# Varying a minibinder against a phage tail protein

The target was a phage tail protein, or possibly one domain of it: MTDEITRLVRFTSKGLDEVLQAKNQGLKGEITHIGAGTGRYNPDGTEVALRDERQRVAIVDYEDLGERQLRMAALFDGDGEYEIGEFGFYLASGTLLAVYSVAGTLLTYKAAAARVLQKFTLDVSPLPADSVTIVVGSDNLNLLLAEEIAIMAAASVGNMSRHVDLMFRVMHLEAK

The starting binder had 75 residues: MKYKDLSEKEKKKILKMASKIAKEFIAERMLKSPILDMTSIMFYPDGVILIMFAEVNKKTKEIKGRAELIDPDDN

Computed backbone of the complex, before any changes:
Amino acid sequence: MTDEITRLVRFTSKGLDEVLQAKNQGLKGEITHIGAGTGRYNPDGTEVALRDERQRVAIVDYEDLGERQLRMAALFDGDGEYEIGEFGFYLASGTLLAVYSVAGTLLTYKAAAARVLQKFTLDVSPLPADSVTIVVGSDNLNLLLAEEIAIMAAASVGNMSRHVDLMFRVMHLEAK
Amino acid sequence: MKYKDLSEKEKKKILKMASKIAKEFIAERMLKSPILDMTSIMFYPDGVILIMFAEVNKKTKEIKGRAELIDPDDN
Repeated sequence: MTDEITRLVRFTSKGLDEVLQAKNQGLKGEITHIGAGTGRYNPDGTEVALRDERQRVAIVDYEDLGERQLRMAALFDGDGEYEIGEFGFYLASGTLLAVYSVAGTLLTYKAAAARVLQKFTLDVSPLPADSVTIVVGSDNLNLLLAEEIAIMAAASVGNMSRHVDLMFRVMHLEAK
Repeated sequence: MKYKDLSEKEKKKILKMASKIAKEFIAERMLKSPILDMTSIMFYPDGVILIMFAEVNKKTKEIKGRAELIDPDDN
């Protein structure tokens, strides 16, 4: 029974083959990068690339939530401005493992003047157990803390805005 | 470039996009995907933060989405 969940998860055939081969050799597929692009389509699993990739960045942090769920974060910097309609999740080999895009749908936005921290929780249930891991390019716990504070600020507007700004200034000063 | 240096047209575009991203429209489409939640946080050099949340509960089919602009100078 081909799993309809596999199609909804948008894992690619080549990525799945690579992860399975690595597992058969006692290794794990290492997810290392996230790409963002402007395509807006429904992936069918045959993809080997994003349709219009604008940036590909290293994963900056992750959390294993259990229940086959991985939370990961990527930081899209730079001066580019574009509307994001697709995300790609890449193995260390450069193979596109998964694509998230929905036809006609704006997922998020990279503003020219902003650094954009993008977080996801991804369900990896269609993959064999223990077949993938996340490898971060740098350890940036300050970005995860800032995100939690920013979420709290969204629930309590006035008082938290100044606190979040101070926390970011302290985090930048204390970063290695 | 600081958020406050953006034209009113540019600010309006950003707020419209943030609202569109955070609307249940995007969260509703997440119900058919492996993405259980999605957060985008824009950090401008002047300390302005734009946060966009979308989250779905696949069991109850509840959808939560919100966009928030945090300006440290608004207090």

The site centred on an exposed target strand, running from about R115 to D123. The binder laid its first strand alongside, backbone to backbone. Its helices covered the target around L106 and Y109, and its other strands reached a helical surface around A150. All the structures here were predicted, and every verdict on binding was computed from them rather than measured.

## I21Y, D37I and S40T

Grafting I21Y, D37I and S40T onto the starting binder greatly loosened its predicted grip. Binder I21 had rested against target L106, L107 and T108, D37 had formed a salt bridge with target R71, and S40 had hydrogen-bonded to target T108 and Q118. The variant could not be placed reliably, so no single mutation could be blamed. The starting binder remained the current lead.

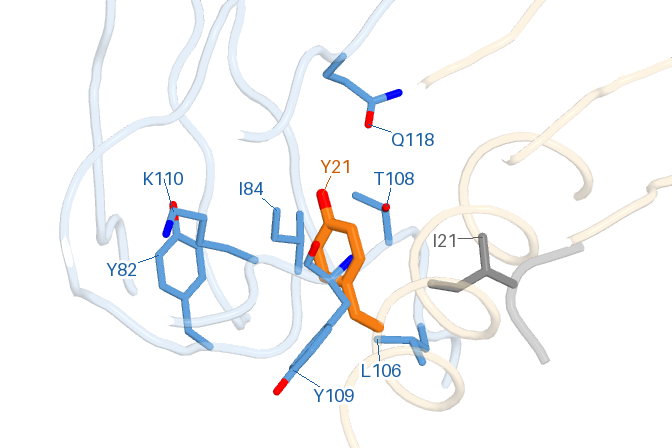
I21Y laid onto the earlier pose, with the old side chain gray, the new one orange, and target residues including L106, T108 and Y109 blue. Each close-up shows one of several predicted models, with close polar atoms joined by dashes; the text follows the consensus of the predictions, so the two can differ.

## K32T and G47Y

With K32T and G47Y in place, predicted binding fell steeply. Binder K32 had only grazed target L8, as had G47 target D165, and no dependable complex emerged. Such faint contacts explained little, though replacing a flexible glycine may have strained the binder's fold.

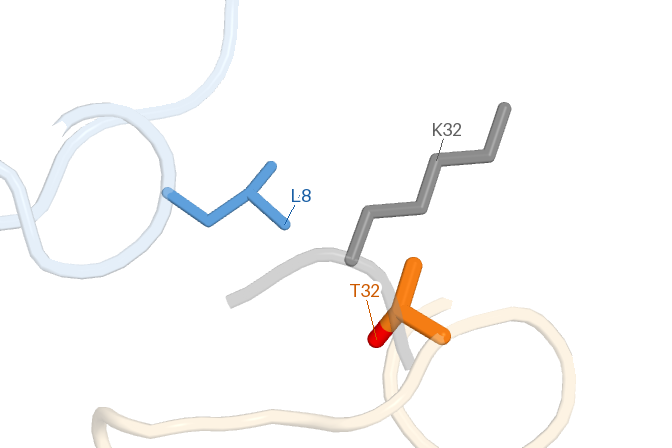
K32T laid onto the earlier pose, beside target L8.

## P34F, F53Y and N75D

With P34F, F53Y and N75D, the computed verdict was steady. Binder F34 kept the backbone hydrogen bond to target D123 and touched target P126 in place of L122. Position 53 lost its contact with target I151, and position 75 its faint one with target G158. The pose shifted, and the mutations were not kept.

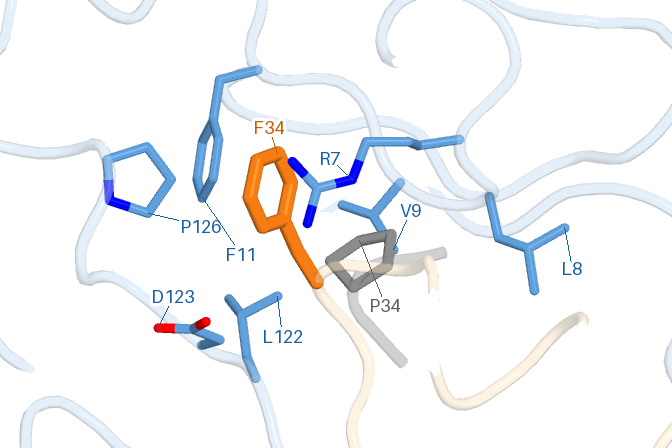
P34F among target V9, L122, D123 and P126.

## I35L and L36V

The design with I35L and L36V came out roughly neutral in the prediction. Binder I35 had nestled against target Y100 and F120, whereas leucine only brushed Y100. In a shifted pose, binder V36 lost the contacts with target Q69 and T121, backbone bond included. The contacts did not explain why this cost so little. The current lead stayed.

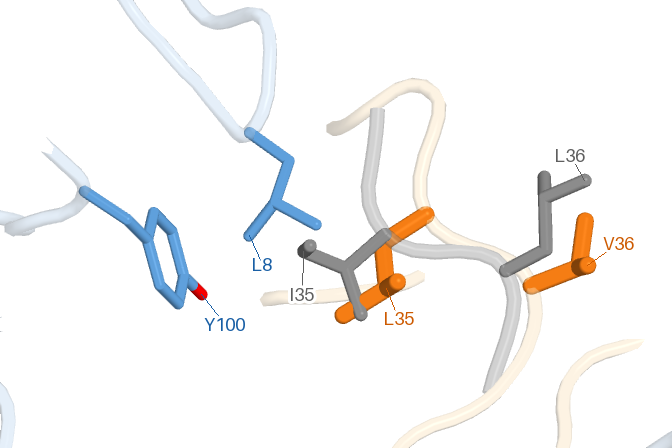
I35L and L36V with target L8 and Y100, the old binder laid onto the new pose.

## D37A and Y44R

D37A with Y44R was a large loss for predicted binding. Alanine could supply neither binder D37's salt bridge to target R71 nor its side-chain hydrogen bond to target T121. Arginine put a charge where binder Y44 had lain against target A114. Either might have hurt, but there was no trustworthy pose to inspect.

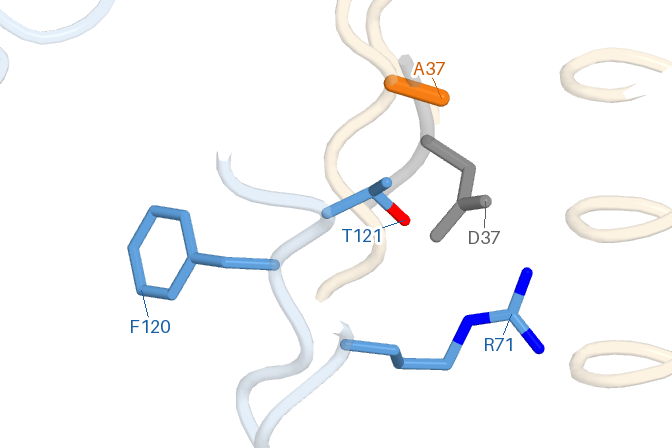
D37A with target R71, F120 and T121.

## K20R, I21K and R29P

Adding K20R, I21K and R29P tightened the predicted grip. Binder K20 had sat near the like charge of target R40, while R20 made no lasting contact. Binder K21 gave up the hydrophobic patch around target L106, and P29 kept target V102 but lost T105.

As the pose shifted, binder I26 and M30 engaged target Y100, and binder S33 met target R10. This reseating, perhaps with less repulsion, may have outweighed the losses. All three mutations were carried into the new lead.

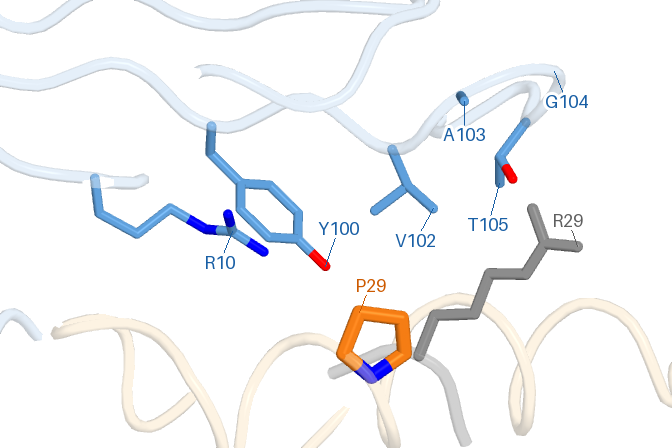
R29P with target R10, Y100, V102 and T105.

## P34N, D37I and S40T

With P34N, D37I and S40T in place, modelled binding dropped far below the current lead's. Binder N34 added a hydrogen bond to the backbone of target D123, and T40 preserved the bonds to target T108 and Q118. Binder I37 kept its backbone pairing but lost the polar side-chain links to target R71 and T121. That was a plausible cause, though the shifted pose also cost binder I26 and P29 contacts.

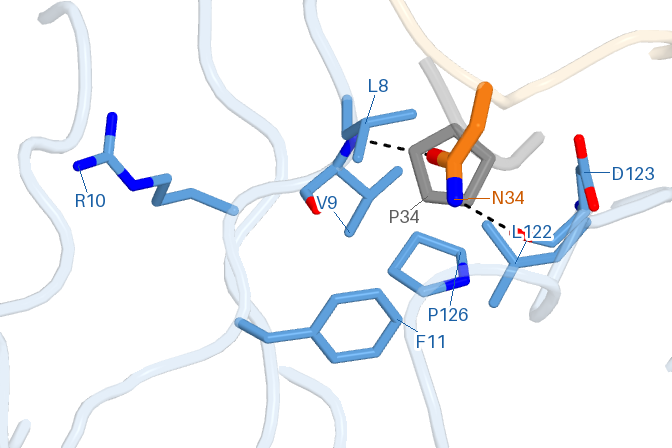
P34N with target V9, R10, F11 and D123.

## L6I, E10R and I51L

With L6I, E10R and I51L, the computed verdict worsened. Binder position 6 held no regular contact either way. E10R removed a like-charge encounter with target E81, but also a hydrogen bond to target Y109, and binder L51 lost isoleucine's contact with target A150. The pose moved, and any electrostatic relief was apparently too small to compensate.

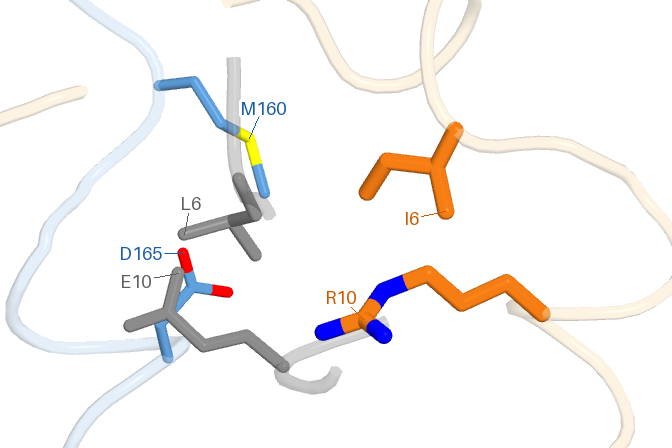
E10R and L6I with target M160 and D165, the old binder laid onto the new pose.

## S33L and D37H

The design with S33L and D37H was predicted to be a heavy loss. Binder L33 still touched target R10 and Y100. Binder H37 kept the backbone pairing with target T121, but lost its side-chain hydrogen bonds there and the salt bridge to target R71. Suspicion again fell on position 37, although binder I26 also lost its bond to target Y100.

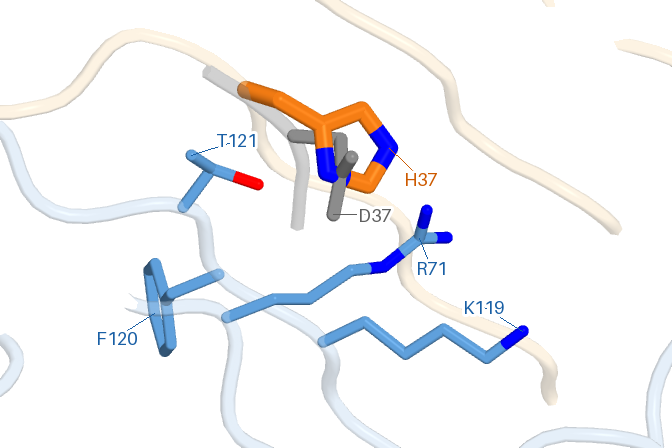
D37H with target R71, K119, F120 and T121.

## P29W, S33D and M42Q

P29W, S33D and M42Q together were a major setback for predicted binding. Binder P29 had touched target V102, S33 target R10 and Y100, and M42 target Y109 and V116. Polar glutamine may have suited that last, hydrophobic patch poorly, but without a credible pose the cause stayed open.

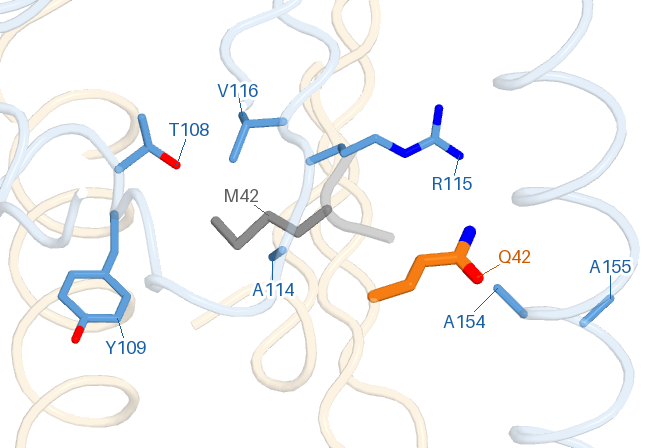
M42Q laid onto the earlier pose, near target Y109, A114 and V116.

## M30F, L36I and I70V

Grafting M30F, L36I and I70V onto the current lead loosened its modelled grip. Binder F30 only skimmed target Y100, where flexible methionine had settled, and I36 kept target Q69 and T121 but lost D123. The shorter binder V70 reached target A154 but no longer A150 or A153. Several small packing losses in a shifted pose probably added up.

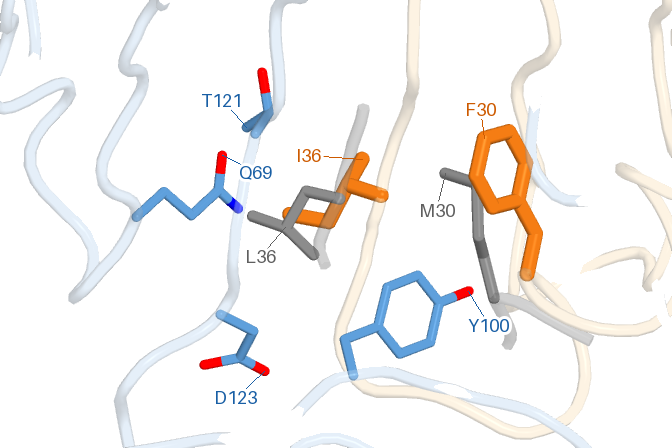
L36I and M30F with target Q69, Y100, T121 and D123.

## L6F, I41F and L69M

With L6F, I41F and L69M in place, predicted binding fell sharply, and no convincing complex formed. Of the three binder residues, only I41 had consistently engaged the target, pairing with the backbone of L117 and fitting against L117 and E147. An aromatic ring may have crowded that spot, though the other mutations could have disturbed the fold.

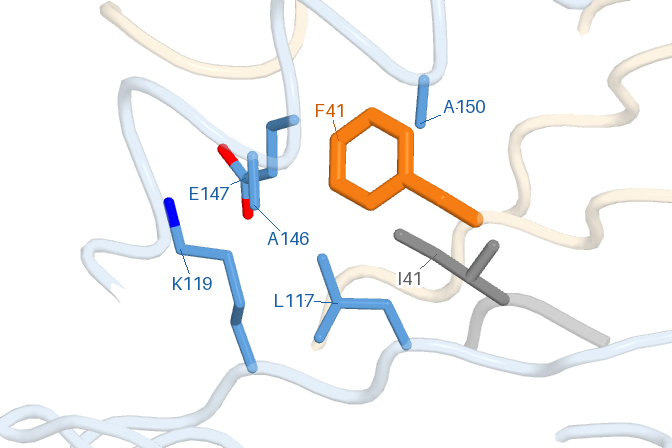
I41F with target L117, K119, E147 and A150.

## R20K, P29R and P34N

With R20K, P29R and P34N, the computed verdict improved. Binder position 20 still made no stable contact, and R29 touched target V102 as proline had. Binder N34 kept its backbone bond to target D123 and now leaned on that residue, leaving target R10 and L122. In the shifted pose, binder K23 bonded to the backbone of target L107, which may have helped. This became the current lead, differing from the start only by I21K and P34N.

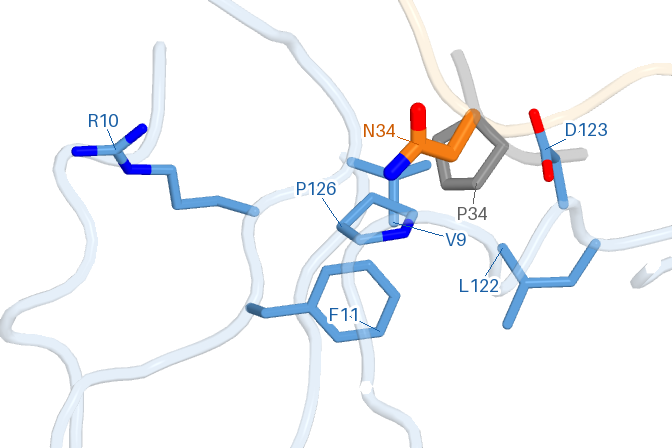
P34N with target R10, F11, L122 and D123.

## M30L, D37S and M52L

The design with M30L, D37S and M52L came out about level in predicted binding. Binder L30 still lay against target Y100, and position 52 still only grazed target T108. Binder S37 lost the salt bridge to target R71 but kept a side-chain hydrogen bond to target T121, suggesting that a small polar group could serve without the charge. The current lead was retained.

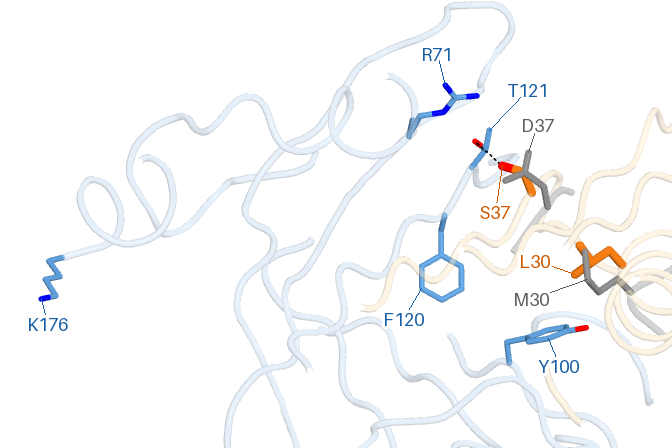
D37S and M30L with target R71, Y100 and T121.

## F25M and F53E

F25M with F53E was a gain for predicted binding. Binder F25 had touched target T105, F53 had held no regular contact in the current lead, and neither replacement held one. Elsewhere, binder R29 gained a hydrogen bond to target T105, N34 gained one to the backbone of target D123, and Y44 reached target A113. Meanwhile binder D37 lost its side-chain bonds to target R71 and T121. The benefit therefore seemed indirect, and both mutations were carried forward.

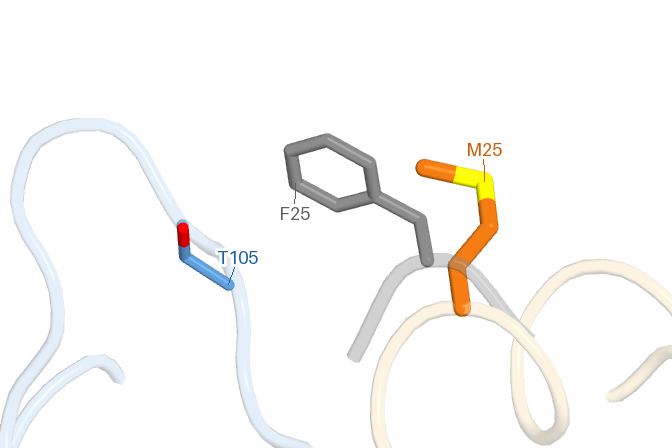
F25M beside target T105.

## I14V, M30Q and Y44R

Adding I14V, M30Q and Y44R greatly weakened the predicted grip. The shorter binder V14 left target Y109, and Q30 lost a faint touch on target Y100. Binder Y44 had covered target A111, A113 and A114, whereas arginine only brushed A114 and M167. Those alanines probably suited a flat ring better than a charge, though the shifted pose also cost binder K13 and M17 contacts.

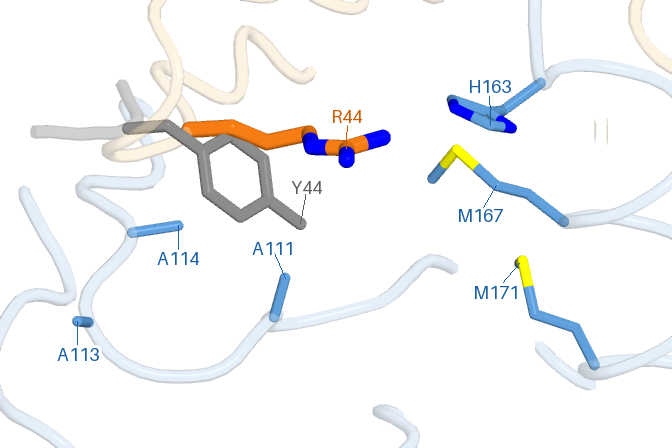
Y44R with target A111, A113, A114 and M167.

## M17I, P45L and I70L

With M17I, P45L and I70L in place, predicted binding fell a long way. Binder I17 lost methionine's hold on target L106, T108 and Y109, and L70 lost target A153 and A154. Binder position 45 grazed target M160 instead of A113. The pose was different altogether, so these losses could have been either cause or consequence.

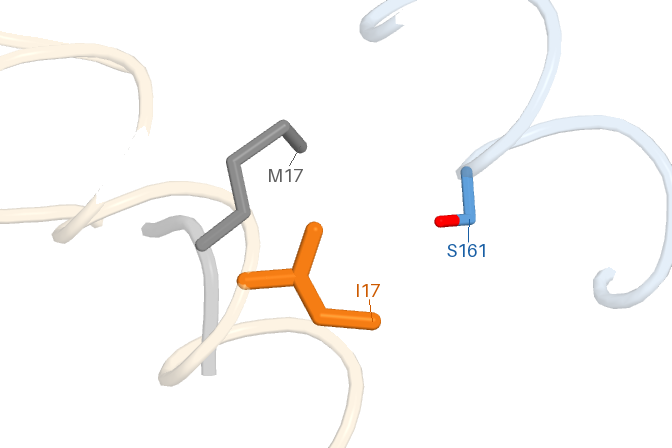
M17I near target S161, the old binder laid onto the new pose.

## The best design: I21K, F25M, P34N and F53E

The highest-ranked design had this sequence: MKYKDLSEKEKKKILKMASKKAKEMIAERMLKSNILDMTSIMFYPDGVILIMEAEVNKKTKEIKGRAELIDPDDN

It was predicted to bind far better than the start, with a confidently modelled interface.

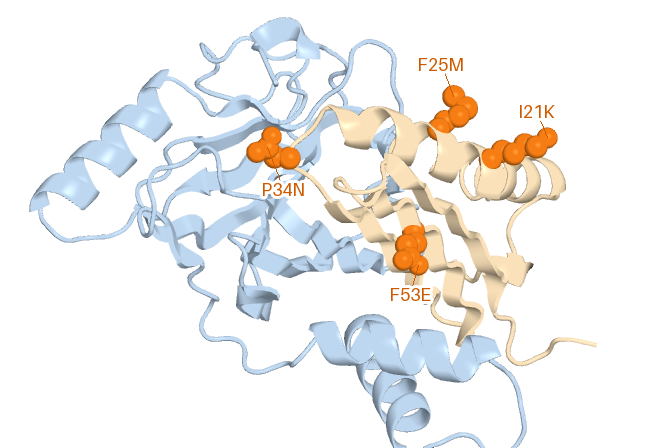
The whole final complex, with the target pale blue, the binder pale orange, and side chains that differ from the start as orange spheres.

## What the predictions favored

The predictions favored a binder whose residues 34 to 43 paired with the backbone of target D123 to R115. Hydrophobic side chains surrounded that pairing: binder I35 and M38 against target Y100 and F120, I41 and F43 against target L117, and M42 against target Y109. Binder Y44 covered the target's alanine-rich loop, while polar S40 bonded to target T108 and Q118, and N34 to target D123.

On the flanks, the best model placed nonpolar binder I14, M17 and I26 on target L106 to Y109, and I49, I51 and I70 on the target helix around A150 to A154. Binder K13 paired with target E83, and K23 and R29 supplied hydrogen bonds. Binder positions 25 and 53 needed no aromatic ring, and position 21 accepted lysine.

At binder position 37, the predictions favored small, polar aspartate or serine, although the salt bridge itself was dispensable. They argued against alanine, isoleucine or histidine there, against arginine at 44 and, more tentatively, against extra bulk at 41 or reshaped side chains at 17 and 70. Because every design changed several residues at once, each of these preferences remained an inference.